The target is a YbaK/aminoacyl-tRNA synthetase-associated domain-containing protein from the Terrabacteria group.

Target sequence: MVIRISEELNKLEINYEIMDIDPKYSDTKEFCEKYSINPENAINSLLITSKNAIPKYVMTVIQATRRIDVNHKLKNLTGFKRLSFADSEKTKNITGMELGAVTPFGLQEMNISLYVDAPIMNLDYIILGGGVRSQKIKTTPEIFKKIQYCLISDISQ

Starting minibinder: MNLSRFEELVELLEEYGISVEVKEFSENFIQFVADDEEDDNSYVVYFINTADKEYTDEEILEELEREFKQFIKEREEARQ

Modelled complex:
């Protein structure tokens, strides 16, 4: 997972930085306070599941200061039955990543659709999970324009 | 959390044939789902990421009540 993420990012030819962090400050509020990060630039990746006969998975990408609108926007966009956020165990089982460390990169092989909240595209930089609690990835929102399986849409409340 | 108020909310939804599930109640995620037993497309999710911001039990219950009662209102208006 971590090696494939690096390979994926290098192929995109977009500048990025790996930030080594103390894992006990990996959760967003503590990370932003410890490392003096504006919460509007801190990005969460949250796995969504459905209760379709064949389970469907969606990765949503949103600023820490915003909340996903599952009940109207995401429901209408996906058309999936009974959407909900994956709990911590399901997230780890499907993605191999722990909460607070989930990255939206490298998901193409996992049959996971990727939705990025549109306001993110206006940010100068973004900091997101690096796949493990000891790392964050700092890059620009332009990276999402280079990911073919990514849909940029208005999905926040 | 005030369990009496929460139980009253659950009972209200059950009168409309809507079941409530606590999907997760942890230090990181709090999620409740209300499902219409007769319609796969009729449901509401209440979710907060407590790793981003701290919430009091009172704030959570107030938001939950608002979301679930609004869901009932919308569902009843759609069934006219």
């Amino acid at each position: 997972m971590v090696i494939r993420i690096s390979e994926e990012l290098n192929k995109l030819e977009i500048n990025y930085e790996i930030m080594d962090i103390d894992p006990k400050y990996s959760d967003t509020k503590e990370f932003c306070e410890k490392y003096s990060i504006n919460p509007e630039n801190a990005i969460n990746s949250l796995l969504i599941t459905s209760k379709n006969a064949i389970p469907k998975y969606v990765m949503t990408v949103i600023q820490a200061t915003r909340r996903i609108d599952v009940n109207h926007k995401l429901k209408n966009l996906t058309g999936f039955k009974r959407l909900s956020f994956a709990d911590s165990e399901k997230t780890k089982n499907i993605t191999g990543m722990e909460l607070g460390a989930v990255t939206p990169f490298g998901l193409q092989e996992m049959n996971i659709s990727l939705y990025v909240d549109a306001p993110i595209m206006n940010l100068d930089y973004i900091i997101l999970g690096g796949g493990v609690r000891s790392q964050k990835i700092k890059t620009t929102p332009e990276i999402f324009k280079k990911i073919q399986y990514c849909l940029i849409s208005d999905i926040s409340q | 959390m005030n369990l009496s108020r929460f139980e009253e909310l659950v009972e209200l939804l059950e009168e409309y044939g809507i079941s409530v599930e606590v999907k997760e109640f942890s230090e990181n995620f709090i999620q409740f789902v209300a499902d219409d037993e007769e319609d796969d497309n009729s449901y509401v999710v209440y979710f907060i990421n407590t790793a981003d911001k701290e919430y009091t039990d009172e704030e959570i219950l107030e938001e939950l009540e608002r979301e679930f009662k609004q869901f009932i209102k919308e569902r009843e208006e759609a069934r006219q």

Every structure and binding effect described here is computed, not measured.

## D35Q and F47M

Binder D35 forms a salt bridge with target R82, and binder F47 rests against target L46 and F85. How does a variant with D35Q and F47M compare with the starting design?

It probably underperforms by a wide margin, so the start remains the working design. No reliable pose emerges, and either the lost charge or the lost ring could be responsible.

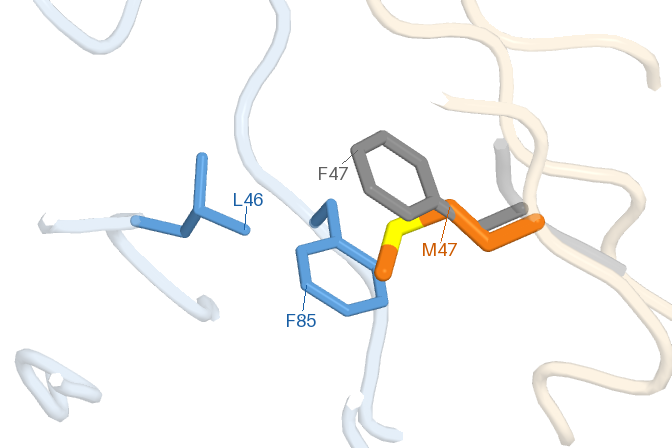
F47M overlaid on the earlier pose near target L46 and F85, with the old side chain gray, the new one orange and target residues blue. Dashes in these pictures mark polar contacts in a single prediction; the text goes by what most predictions agree on, which may be fewer bonds.

## E24M and Q31E

Binder E24 touches target D87 and S88, while binder Q31 hydrogen-bonds to the target's F85 backbone. Should E24M with Q31E enhance or reduce affinity?

A large reduction is expected, and both are dropped. Binder E31 keeps its hydrogen bond, but M24 finds no stable partner, which may explain the loss.

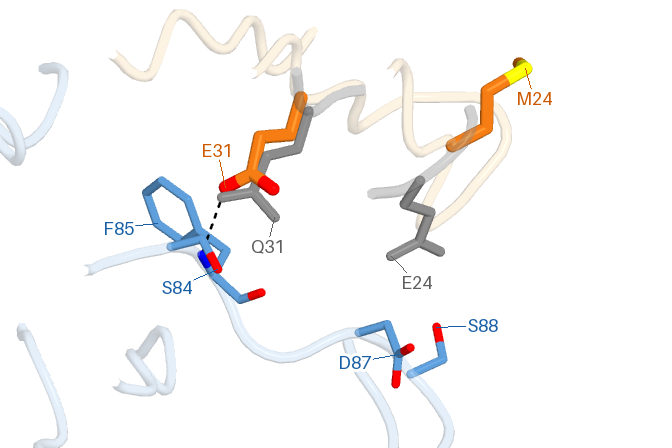
Q31E and E24M with target S84, F85, D87 and S88.

## Q31Y and D40E

Binder Q31 lies against target F85, and binder D40 pairs with target K81 and R82. Do Q31Y and D40E undermine the working design?

Yes, severely, in the prediction. Binder Y31 retains the contact, but E40 loses both salt bridges, suggesting that keeping a charge need not preserve its pairing. Neither is kept.

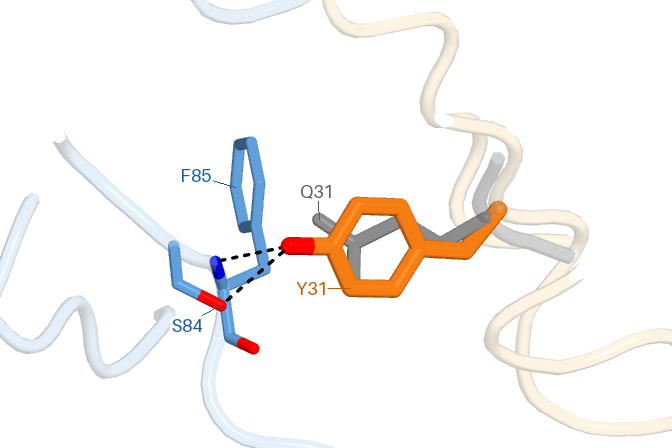
Q31Y beside target S84 and F85.

## D36H and D40K

Binder D36 bonds through its backbone to target R82, which binder D40 also engages. Would D36H with D40K hold the target more firmly?

No, modelled binding is far less firm, and the variant is discarded. It has no dependable pose, though a lysine near target K81 and R82 plausibly meets repulsion.

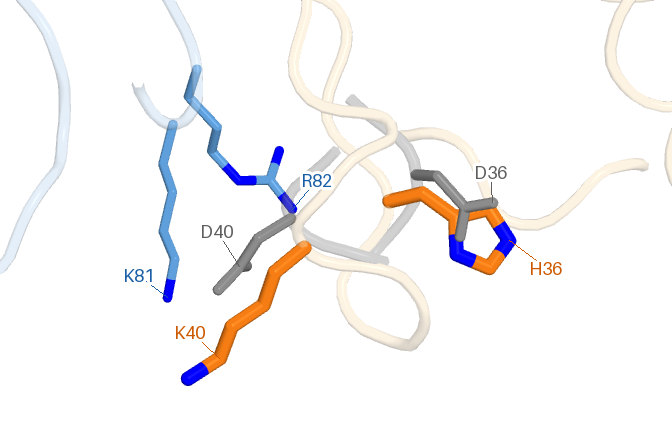
D40K and D36H overlaid on the earlier pose near target K81 and R82.

## N28D and F29V

Binder N28 hydrogen-bonds to target D27, and binder F29 nestles against target L46 and L99. Do N28D and F29V loosen the hold?

Yes, the predicted hold is greatly reduced, so both are rejected. Binder D28 now faces another acid, and V29 makes no lasting contact. Repulsion and lost hydrophobic packing probably combine.

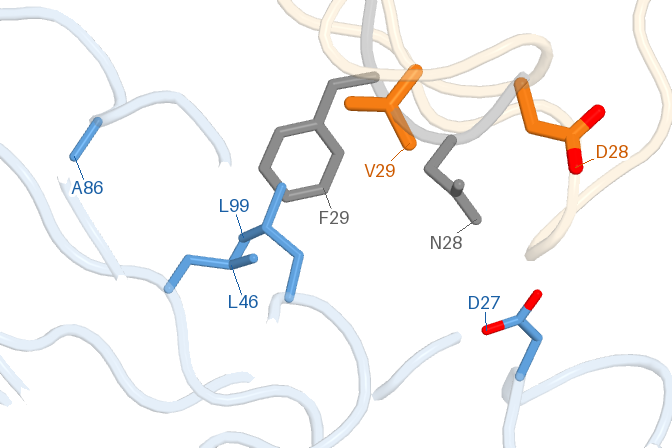
F29V and N28D with target D27, L46, A86 and L99.

## D36T and F47R

Binder D36 contacts target R82, while binder F47 covers target L46 and F85. How do D36T and F47R measure up?

They probably fall far short of the working design, which stays. The pose is uncertain, but arginine would seem poorly suited to that nonpolar patch.

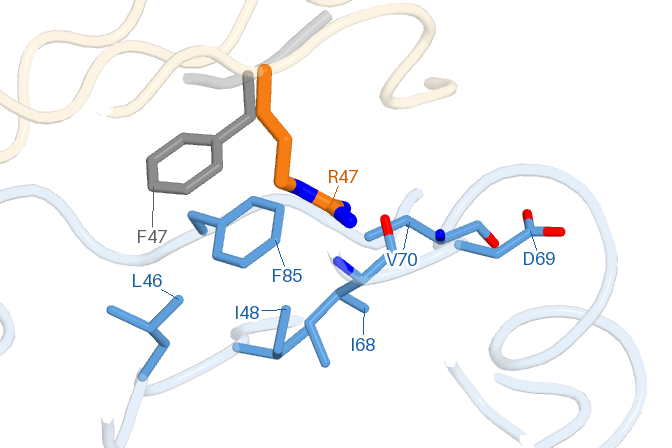
F47R overlaid on the earlier pose near target L46, I68, V70 and F85.

## V22G and Y43W

Binder V22 has no regular target partner, whereas Y43, on the third strand, lies against target K75, R82 and L83. Is V22G with Y43W likely to raise or lower affinity?

It is expected to raise it, and becomes the working design. Binder W43 meets target K51, R82 and L83, and the pose shifts, bringing binder K23 to target D87 and binder F25 to target F85 and A86. This repositioning may supply the gain, but neither mutation can be credited alone.

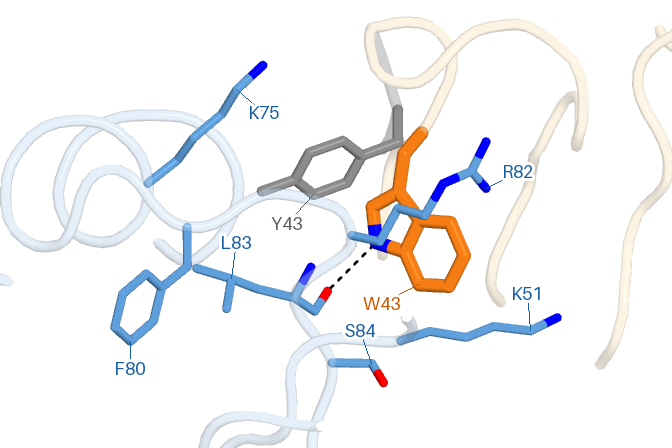
Y43W among target K51, K75, R82 and L83.

## D35Y and N41D

Binder D35 now pairs with target K51 and R82, while binder N41 grazes target K81. Do D35Y and N41D undercut this arrangement?

No, the variant is predicted to keep pace, though it is not adopted. In a shifted pose, binder Y35 leans on target R82 and binder D41 pairs with target K81, perhaps offsetting the lost salt bridges.

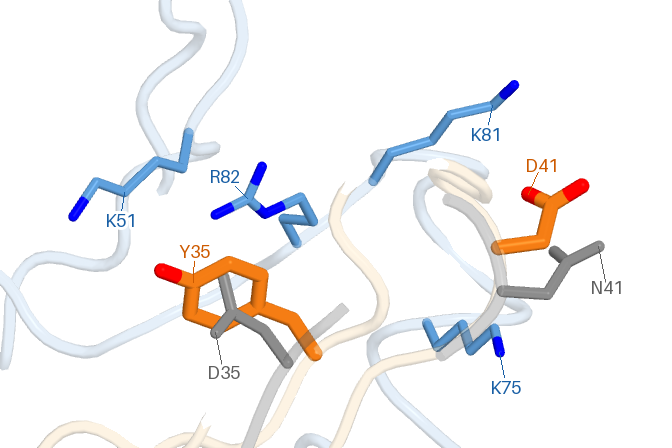
D35Y and N41D with target K51, K75, K81 and R82.

## F25L and D39E

On the first strand, binder F25 touches target F85, A86, D87 and L99. Binder D39, in a loop, bonds through its backbone to target R82. Do F25L and D39E leave the target more firmly bound?

Yes, computed binding is firmer, and both join the working design. Binder L25 stays against target F85 and D87 and adds a backbone hydrogen bond to target S88, while binder E39 disengages. The pose moves again, with binder N41 and S42 bonding to target K75, so the benefit may lie in the overall fit.

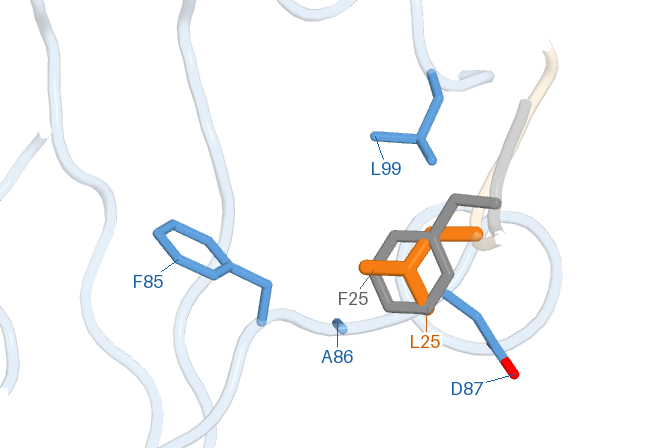
F25L with target F85, A86, D87 and L99.

## E37Q and E54L

Binder E37 rests on target R82, and binder E54 pairs with target K29 near the target's acidic E33. Do E37Q and E54L weaken the grip?

No, the modelled grip is about the same, and the working design stands. Binder Q37 only skims its partner, while L54 still touches target K29. Relief from repulsion may balance the lost salt bridge.

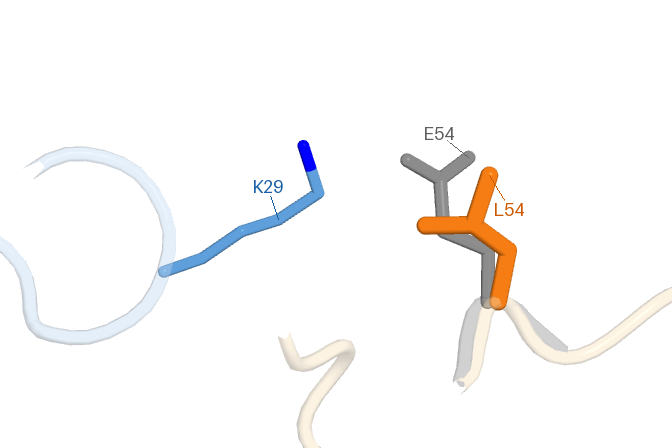
E54L beside target K29.

## S42T and A51P

Binder S42 contacts target K75, R82 and L83, and binder A51 brushes target K29, C32, E33 and P39. How does S42T with A51P compare?

It probably matches the working design, which is retained. Binder T42 adds hydrogen bonds to the target's K81 backbone and binder P51 packs more closely, so the contacts do not explain the tie.

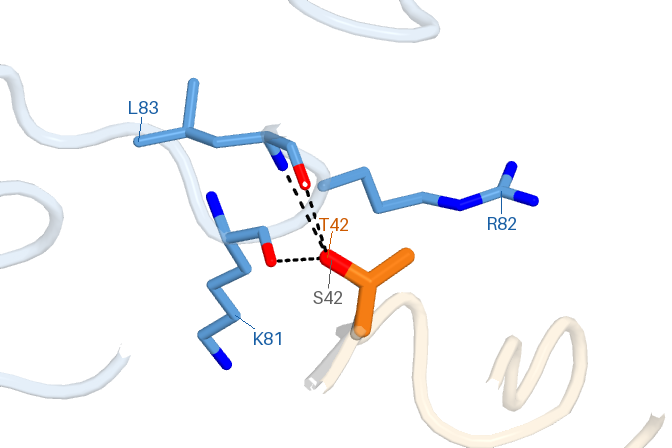
S42T with target K81, R82 and L83.

## N28Y and D52A

Binder N28 touches target K29 and hydrogen-bonds to target E30, while binder D52 meets target P39. Should N28Y and D52A enhance affinity or reduce it?

Neither is expected, and they are set aside. Those contacts survive, which likely explains the tolerance, and binder Y28 also reaches target D27.

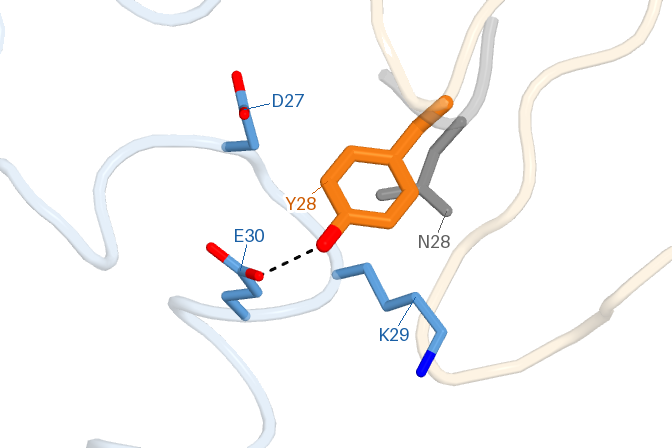
N28Y with target D27, K29 and E30.

## F29E and N41Q

Binder F29 now sits against target F85, and binder N41 hydrogen-bonds to target K75. Does F29E with N41Q undermine the interface?

Yes, predicted binding is weaker, and neither is kept. Binder Q41 preserves its bond and reaches target K81, but binder E29 loses contact, making the missing ring the likelier cause.

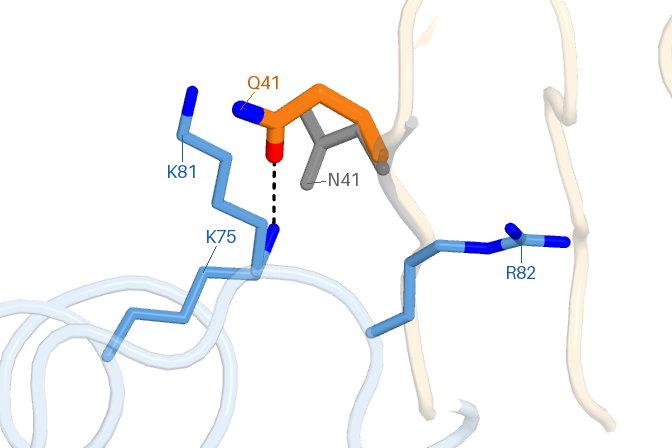
N41Q with target K75, K81 and R82.

## E37L and D40Y

Binder E37 lies against target R82, with which binder D40 forms a salt bridge. Is the target held more firmly after E37L and D40Y?

No, it is predicted to be held far less firmly, and both are dropped. Removing two acids beside one arginine may be costly, but there is no trustworthy pose to check.

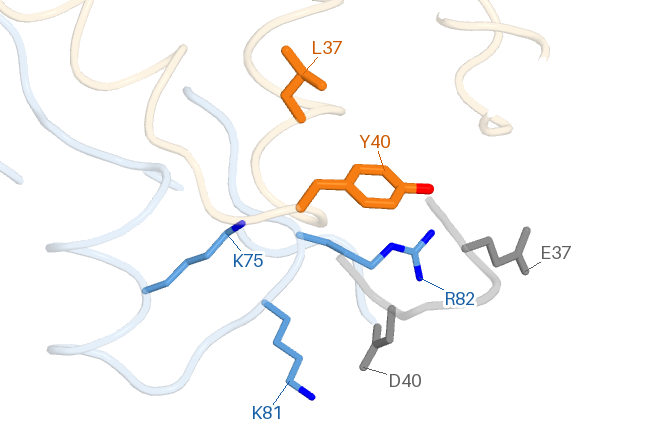
D40Y and E37L overlaid on the earlier pose near target K75, K81 and R82.

## L25R and D40W

Binder L25 contacts target F85, D87 and S88, and binder D40 pairs with target R82. Do L25R and D40W reduce the hold?

No, the computed hold is essentially unaffected, and the working design stays. Binder R25 bonds to the target's A86 backbone and touches its L99, while binder W40 lies on target R82. These contacts may compensate for those lost.

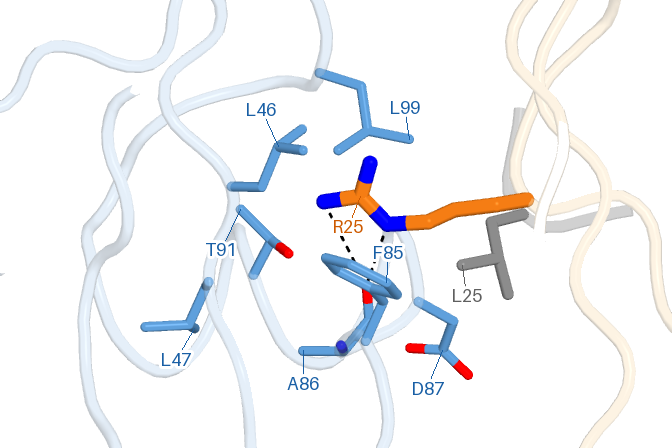
L25R with target F85, A86, D87 and L99.

## L25D and F29H

Binder L25 and F29 both press against target F85. How do L25D and F29H fare against the working design?

They probably underperform it, and are rejected. Neither new residue keeps that contact, and binder D25 sits near target D87, likely adding repulsion to the lost packing.

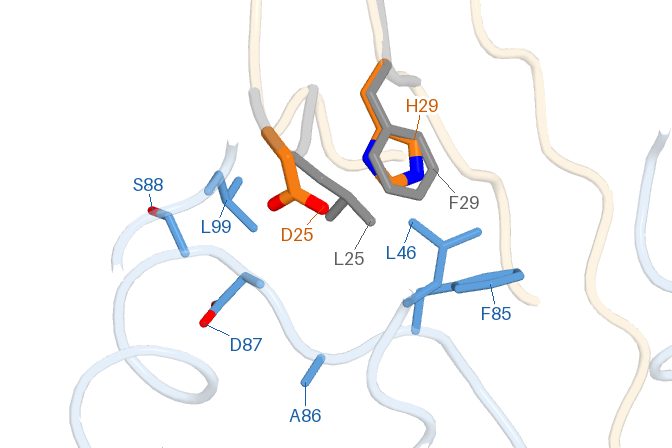
L25D and F29H with target L46, F85, D87 and S88.

## Q31E and T50S

Binder Q31 bonds to the target's F85 backbone, and binder T50 touches target A64. Would Q31E with T50S raise or lower affinity?

It is expected to do neither, and is not carried forward. Binder E31 keeps the bond, while S50 makes only glancing contact. This hints that E24M drove the earlier loss alongside Q31E, although the pose has since changed.

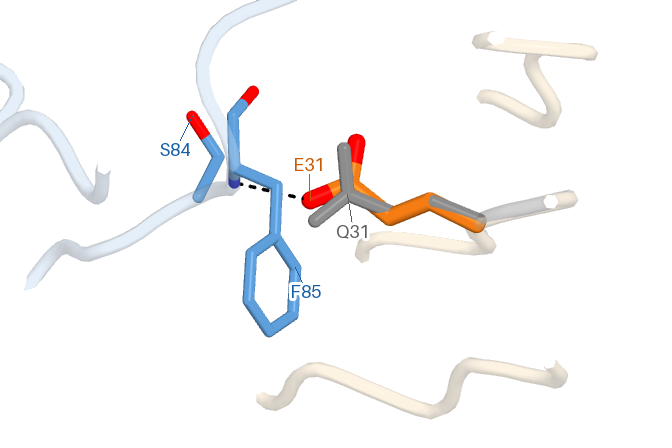
Q31E beside target S84 and F85.

## A51E and E74D

Binder A51 lightly touches the target around E33, and binder E74, on the second helix, hydrogen-bonds to target H72. Do A51E and E74D undermine binding?

No, the variant is predicted to keep pace, without replacing the working design. Binder E51 settles against target E33 and binder D74 loses the hydrogen bond, suggesting that both sites are peripheral.

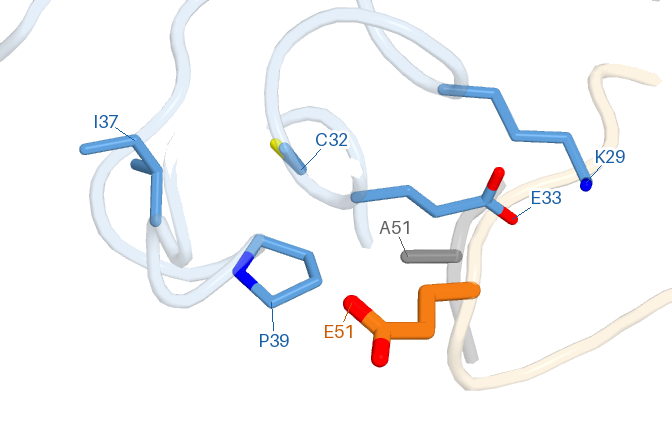
A51E with target K29, C32, E33 and P39.

## What the predictions favor

The best design carries V22G, F25L, D39E and Y43W, and is predicted to bind far better than the start.

Final sequence: MNLSRFEELVELLEEYGISVEGKELSENFIQFVADDEEEDNSWVVYFINTADKEYTDEEILEELEREFKQFIKEREEARQ

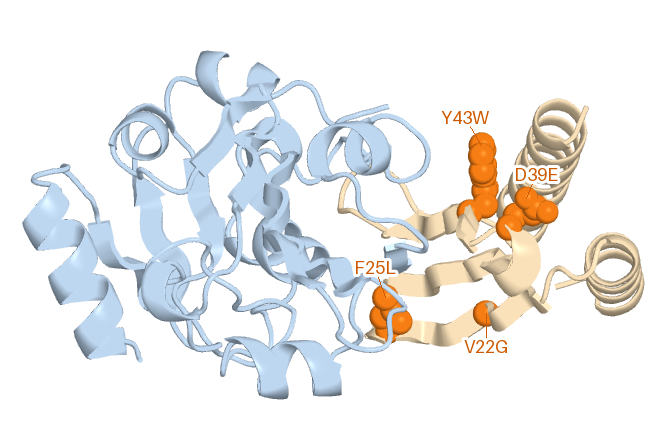
The final complex, with the target pale blue, the binder pale orange and side chains that differ from the start as orange spheres.

The predictions favor a binder whose strands cover target F85, here through binder L25, F29, Q31, V44 and Y46. Binder position 29 appears to want a large hydrophobic side chain, since every replacement accompanies a loss. Position 25 accepts leucine or arginine, and position 31 can bond to the target's backbone with glutamine or glutamate. Further along, binder S42 bonds to target K75 and L83, and the bulky binder W43 ends up against target N71 and H72.

Around the target's basic K51, K81 and R82, the predictions favor an acidic stretch at binder positions 35 to 40, although an aromatic residue can sometimes replace one acid. Binder loop positions 50 to 52 and 54 look tolerant.

The changes to avoid are stripping several acids from that stretch, placing aspartate at binder 25 or 28 beside target D87 or D27, and, in the starting pose, replacing binder F47. Because the mutations all come in pairs, each single-position preference remains an inference.